# Shaping a minibinder's interface with ZapA

The target was ZapA, a cell division protein from Eubacteriales. Its binding site combined an exposed strand edge, an acidic loop and a largely hydrophobic helical surface.

Target sequence: MPVTKVKLTICGSSYIVSTTDSEEYVNQLAERLDNDMTEIMTQNPSASVAASAVISALSYLDELNKNASSTDNMRAQIKDYLEDAAKAKLDAENARRQVEKLTAELEALKAKQAAAAQAEAAAEAEPAGEETPANEESNEQ

Starting 69-residue minibinder: SSAGNRIIRARLDLEGPYGLMRVAALALAGLVQDMSPEAKRATLRDVERQLPPEARRVFIETQREIEAS

A model of the two together, with the target as the first chain:
Amino acid sequence: MPVTKVKLTICGSSYIVSTTDSEEYVNQLAERLDNDMTEIMTQNPSASVAASAVISALSYLDELNKNASSTDNMRAQIKDYLEDAAKAKLDAENARRQVEKLTAELEALKAKQAAAAQAEAAAEAEPAGEETPANEESNEQ
Amino acid sequence: SSAGNRIIRARLDLEGPYGLMRVAALALAGLVQDMSPEAKRATLRDVERQLPPEARRVFIETQREIEAS
């Protein structure tokens, strides 16, 4: 990012900031600070300029600390979501493999039933007394 | 009225968590620029003394960047 110079006005003073940040972003920060310091001095007419700067800085530090806590909470939630997603992906993969296994078993059973039906049909087509050994059918488990 | 006639210059990185504090430190420099050198130094030292360590470091670094510019 190239370094550029951004001219700012804050509480009546002018500044040139050399920065890699966008001019729009830098102006947003300057405007927020101008509003915050103006409000402090309006609500506290006896406040020194130093006091208004301290109060603003403390407010921004407090915001930073609260945002850090919020970020930590979001990171914990993201970790939980990633763990849940990984478990769901594993469960889906296991279920898919079980479906593949059961599908293969079903296809094998269908082929076995088709072969048995063909053998039975061939045996019935033989006119001379089929000698099909159904003798051990009950032993087929 | 603020005479802010002298333009205060600094190289600052404002993206990130300390951007507003750096702008506040910059603004302080403008607010005290019309004070005598002794009063300005006393005011800046007093502000730095009142700030927690994290904010104090940001203010000290920003004043250093202003002086270097």

All structures and binding effects were computed with a model, not measured. Each candidate was made by editing the working design, the best binder up to that point, and was compared with it.

## The strand edge and the helical face

The first candidate was Arg9Lys/Leu14Gly. Binder Arg9 lay against target Ile16, while binder Leu14 touched target Val26 and made backbone hydrogen bonds to target Asp21 and Tyr25. Predicted affinity fell sharply, and the model could not place the binder reliably. Glycine may have removed a hydrophobic anchor and loosened the loop, though the lysine could have contributed.

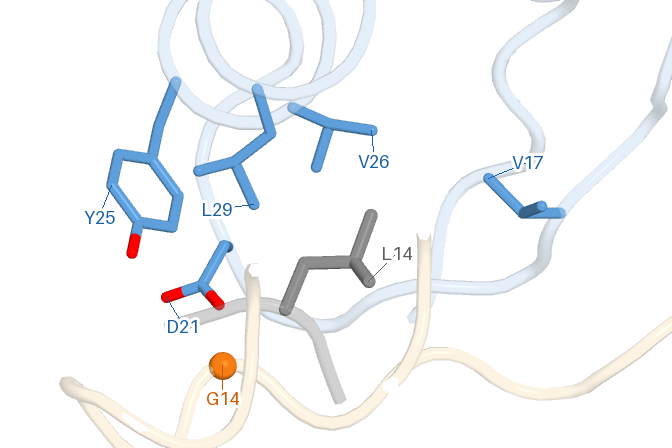
Leu14Gly near target Asp21, Tyr25 and Val26, with the old side chain gray, the new one orange and target residues blue. Each close-up shows one of several predicted models, with close polar atoms joined by dashes; the discussion ignores those that don't recur across predictions.

Ala27Met/Phe59Leu altered two binder helices, where the alanine made a backbone hydrogen bond to target Tyr15 and the phenylalanine met target Ala57. The candidate was predicted to bind much more weakly. Its contacts were uncertain, but methionine may have crowded a tight space, or the missing ring may have supported the binder's fold.

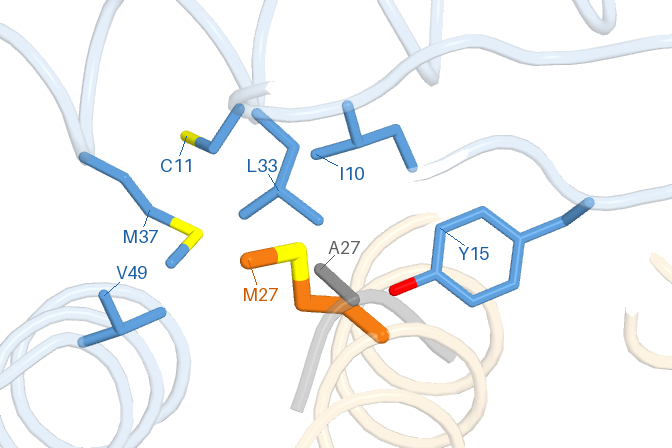
Ala27Met among target Tyr15, Leu33 and Met37.

In Leu26Thr/Leu51Met, the first leucine had rested against target Tyr15, and the second had grazed target Val54 and Ala57. The predicted effect was strongly negative, with no dependable structure. Threonine, being shorter, more polar and less suited to helices, may have covered the tyrosine poorly.

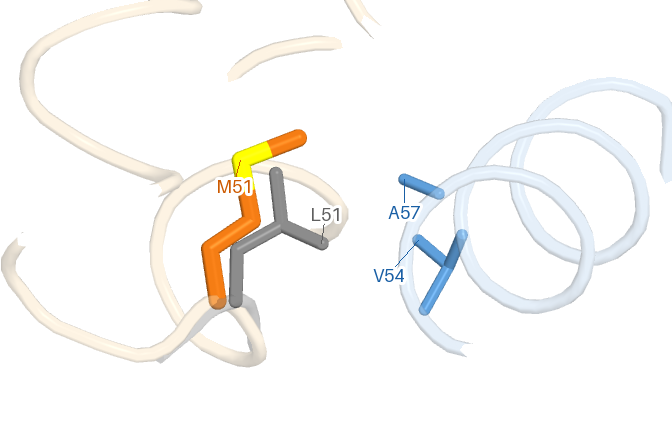
Leu51Met beside target Val54 and Ala57, overlaid on the working design's pose.

Ile7Arg/Leu31Lys replaced an isoleucine lying along target Ser14, Tyr15 and Ile16 and a leucine touching target Val49. By the model, this candidate was far less likely to bind, and its placement was unresolved. Target Val49 sat at the start of a helix, where positive charge is generally unfavorable, although lost packing along the strand was also plausible.

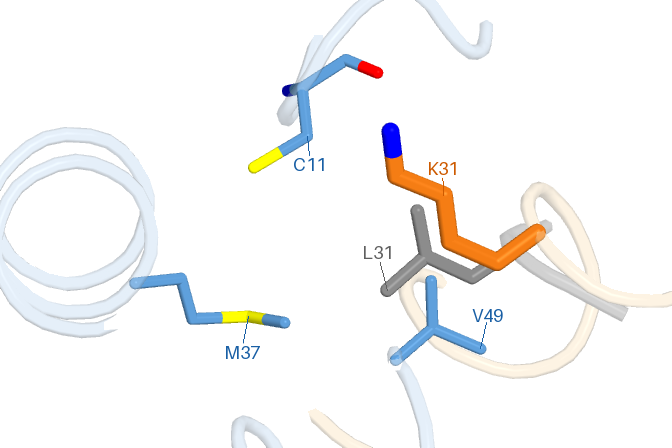
Leu31Lys near target Met37 and Val49, overlaid on the working design's pose.

Asp13Pro removed a negative charge from the binder's loop, close to the similarly charged target Asp21. Predicted affinity fell, and no clear binding mode emerged. Any relief from repulsion may have been outweighed by proline's restriction of the backbone.

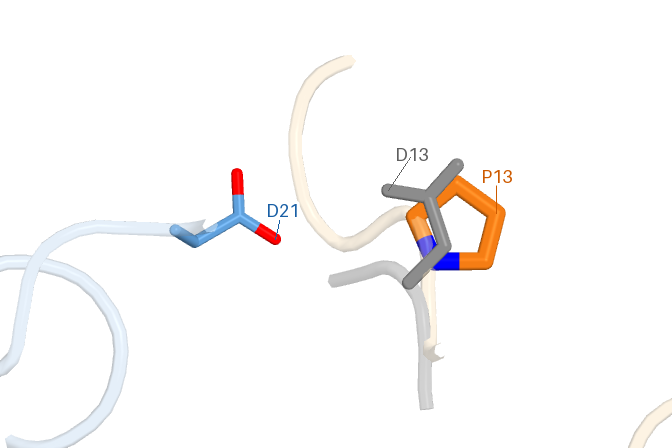
Asp13Pro next to target Asp21.

Leu28Asp/Leu51Asp changed one leucine that contacted target Ala50 and another at the fringe of target Val54 and Ala57. The pair was predicted to be very damaging. The new contacts could not be assigned, but carboxylates are costly to bury against such nonpolar residues, which may account for the loss.

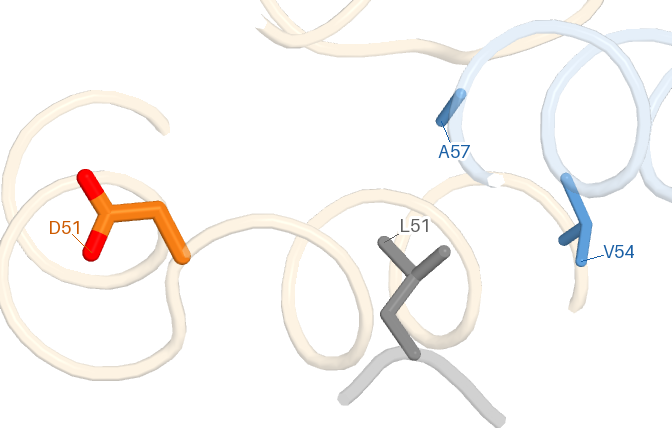
Leu51Asp by target Val54 and Ala57, superimposed on the working design.

With Arg11Ala/Glu54Gln, the edits fell on a strand arginine touching target Ser18 and a helical glutamate touching target Leu61. Much weaker binding was predicted. No reliable contacts were available to explain why.

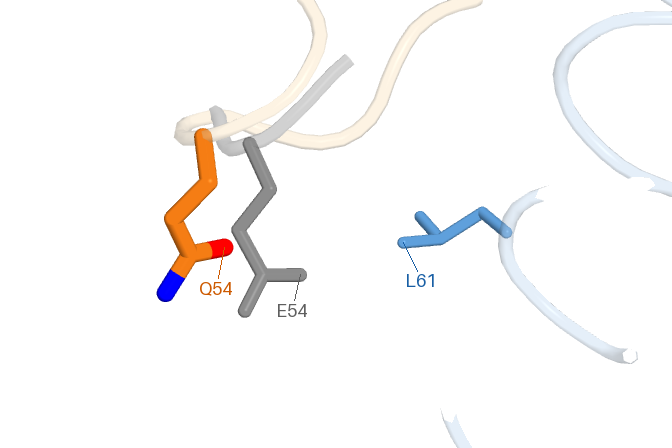
Glu54Gln beside target Leu61, superimposed on the working design.

## The binder's loop and its surroundings

Tyr18Phe/Leu26Met involved a loop tyrosine against target Leu64 and the leucine against target Tyr15. Predicted affinity dropped steeply, leaving the arrangement of the complex uncertain. Both edits were chemically conservative, and the loss of the hydroxyl could not be separated from the change in shape at binder position 26.

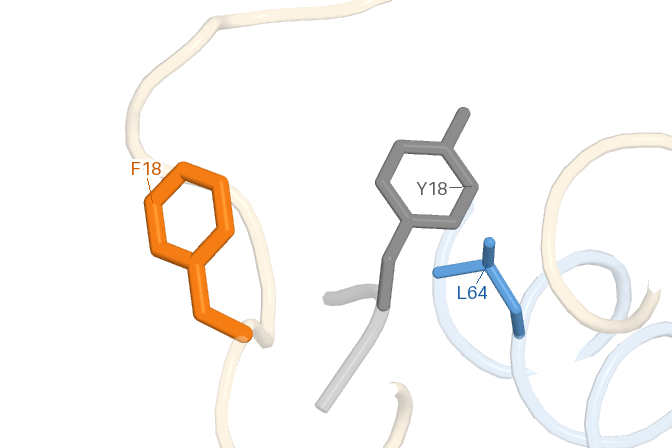
Tyr18Phe near target Leu64, shown in the working design's pose.

Pro17Ile changed the neighboring loop residue, which also contacted target Leu64. This single edit made binding far less likely, by the model. No trustworthy pose resulted, but proline's ring may have held the loop in a shape that isoleucine could not maintain.

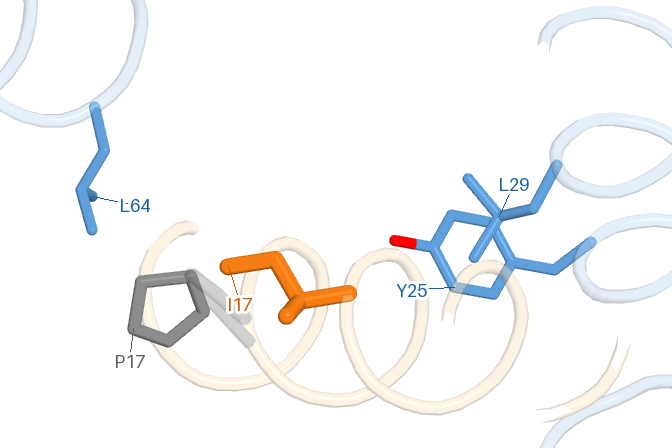
Pro17Ile with target Tyr25, Leu29 and Leu64, shown in the working design's pose.

Next came Leu12Tyr/Ala24Arg. Binder Leu12 touched target Val17 and made backbone hydrogen bonds to target Ser18 and Thr19, while binder Ala24 faced target Leu33. The predicted effect was strongly negative, and the binder's position was unclear. Either larger side chain may have failed to fit, and arginine also brought charge toward a hydrophobic surface.

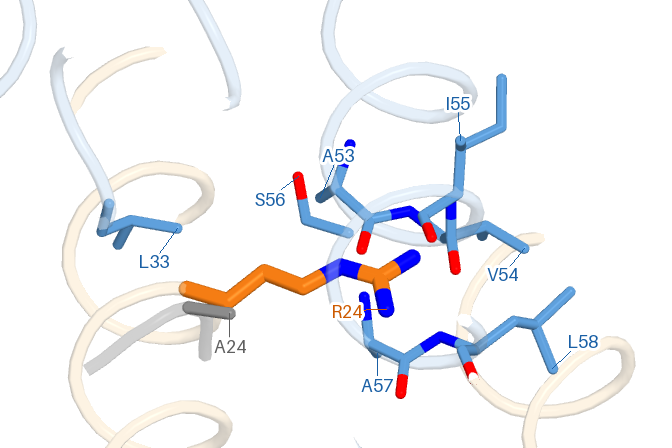
Ala24Arg among target Leu33, Ala53 and Ala57, overlaid on the working design's pose.

Glu15Ser replaced a loop residue that made a backbone hydrogen bond to target Asp21 while holding its own negative charge nearby. The candidate was predicted to bind much more tightly and became the working design. Serine kept the hydrogen bond without the charge, so relief of repulsion was the likely reason. Elsewhere, binder Ala27 gained contact with target Met37, and binder Leu31 with target Ala50.

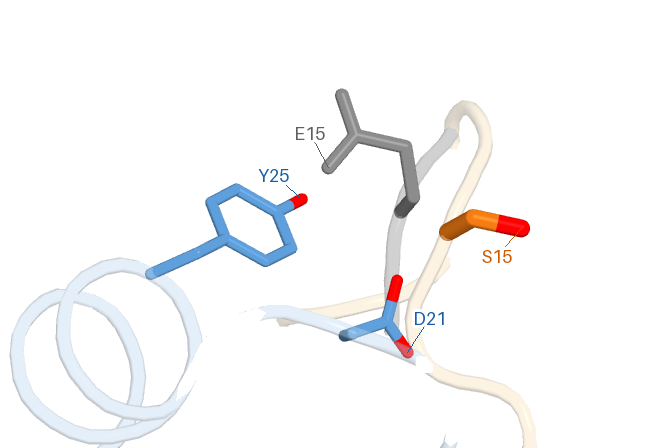
Glu15Ser beside target Asp21 and Tyr25.

On that background, Asp13His/Glu54Trp changed the aspartate near target Asp21 and the glutamate against target Leu61. Predicted affinity fell a long way, with no credible pose. Tryptophan may have been too bulky, or the aspartate may have helped shape the binder's loop, as Asp13Pro also suggested.

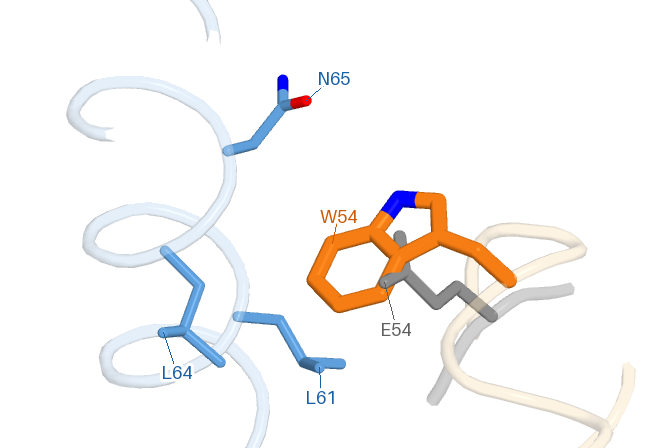
Glu54Trp near target Leu61, Leu64 and Asn65.

Leu14Val/Ser15Met edited two residues with backbone hydrogen bonds to target Asp21, the leucine also reaching target Val26. This combination was predicted to be highly damaging. Although the contacts were unresolved, valine may have fallen short of its partner, or methionine may have suited the polar loop poorly.

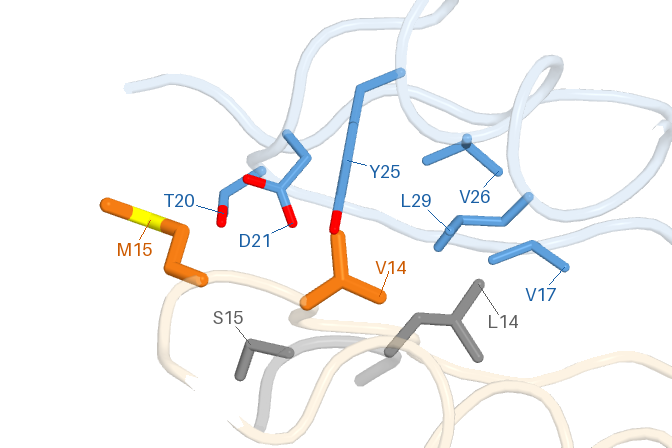
Leu14Val/Ser15Met with target Asp21, Tyr25 and Val26.

## The first helix and the adjoining strand

Gly19Gln added a side chain where the binder's first helix only brushed target Leu29. The model rated binding far less likely and gave no settled placement. There may have been little room here, or the start of the helix may have needed glycine's backbone freedom.

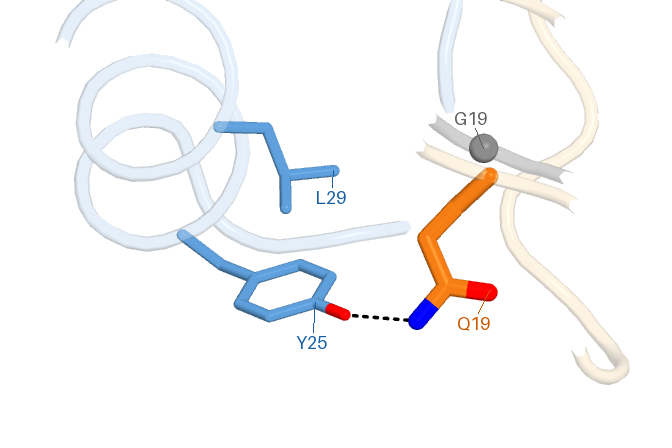
Gly19Gln near target Tyr25 and Leu29.

Ala27Lys/Glu54Ile replaced the alanine now touching target Met37 and the glutamate beside target Leu61. The predicted effect was heavily negative, and the contacts were indeterminate. As with methionine, a long side chain at binder position 27 may have caused crowding, but neither edit was tested alone.

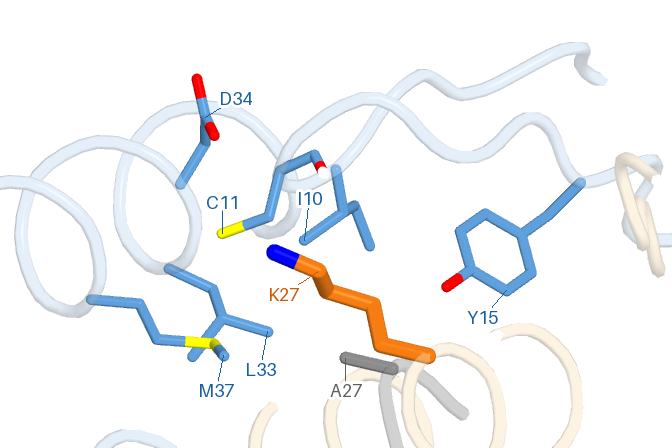
Ala27Lys among target Tyr15, Leu33 and Met37, superimposed on the working design.

Leu20Phe altered a residue nestled among target Leu29, Arg32 and Tyr60. The candidate was predicted to bind far more weakly. Its geometry was uncertain, but a rigid, flat ring probably fitted this hollow less well than leucine.

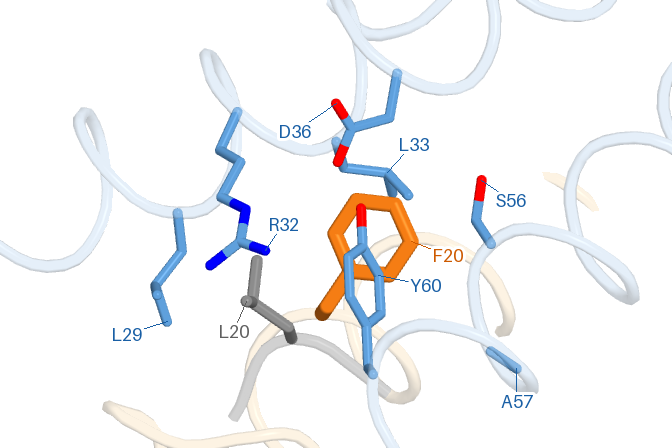
Leu20Phe among target Leu29, Arg32 and Tyr60, superimposed on the working design.

In Ala10Thr/Gly16Trp, the alanine had paired its backbone with target Ile16 and Ser18, and the glycine had lightly touched target Tyr25. Predicted affinity fell greatly, and the model did not settle on a complex. Threonine may have crowded the paired strands, or tryptophan may have distorted the loop.

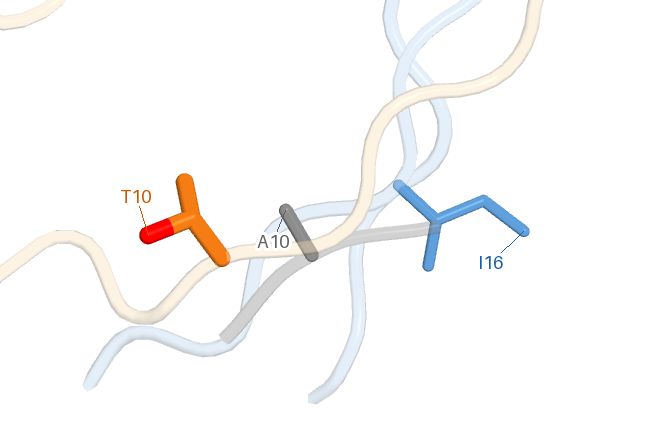
Ala10Thr beside target Ile16.

Val23Leu/Leu31Glu changed a valine contacting target Leu29 and Leu33 and a leucine contacting target Val49 and Ala50. The pair was predicted to be advantageous, and both edits joined the working design. Binder Leu23 now met target Leu29 and Ala30. Binder Glu31 stayed against target Val49 and Ala50 and added hydrogen bonds to their backbone. Glutamate probably capped the start of that helix, where free amide groups favor negative charge. This reading also fitted the earlier lysine result, though neither edit could be credited alone.

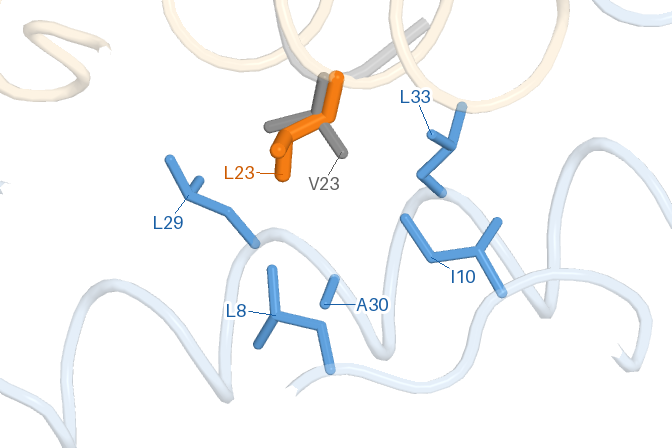
Val23Leu among target Leu29, Ala30 and Leu33.

Ile8Val/Leu28Val shortened two side chains. The isoleucine touched target Tyr15 and paired its backbone with target Ile16, while the leucine met target Ala50. Predicted affinity rose, and both edits were carried forward. The valines kept those interactions, while binder Phe59 lost its contact with target Ala57, so the contacts did not explain the gain.

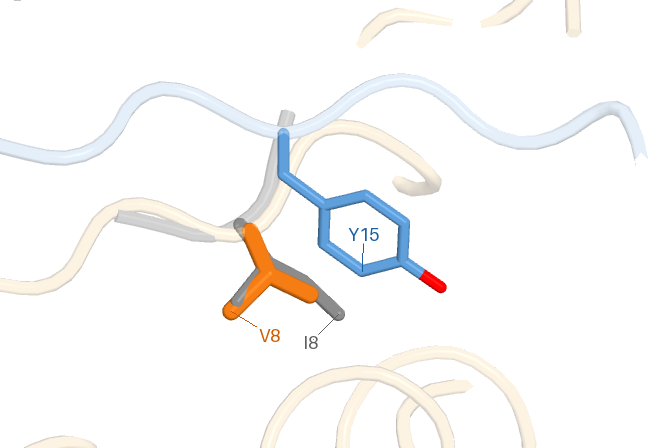
Ile8Val beside target Tyr15.

## The interface as a whole

The best design carried Ile8Val/Glu15Ser/Val23Leu/Leu28Val/Leu31Glu. It was predicted to bind much more tightly than the start, with a confidently modelled interface.

Final sequence: SSAGNRIVRARLDLSGPYGLMRLAALAVAGEVQDMSPEAKRATLRDVERQLPPEARRVFIETQREIEAS

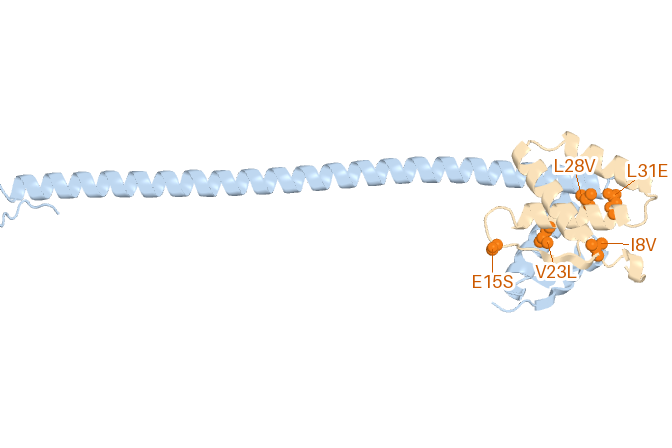
The final complex, with the target pale blue, the binder pale orange and side chains that differ from the start as orange spheres.

The predictions favored a binder strand whose Val8, Ala10 and Leu12 paired through their backbone with target Ile16 and Ser18. In the following loop, they favored binder Leu14 against target Val26, a small neutral serine at binder position 15 beside target Asp21, and binder Pro17 and Tyr18 against target Leu64.

Along the binder's first helix, the preferred pattern was leucines at positions 20, 23 and 26, alanines at 24 and 27, valine at 28, and glutamate at 31 to meet the backbone of target Val49 and Ala50. Binder Met21, Val47, Leu51, Pro52 and Glu54 covered the nonpolar stretch from target Val54 to Leu61.

The clearest things to avoid in the binder, by the model, were glutamate at 15, proline at 13, isoleucine at 17, glutamine at 19 and phenylalanine at 20. Paired edits argued more tentatively against long side chains at 24 and 27, aspartate at 28 and 51, and positive charge at 7 and 31. Overall, the predictions favored closely fitting aliphatic side chains on ZapA's hydrophobic face, with negative charge placed where the target's backbone could accept it.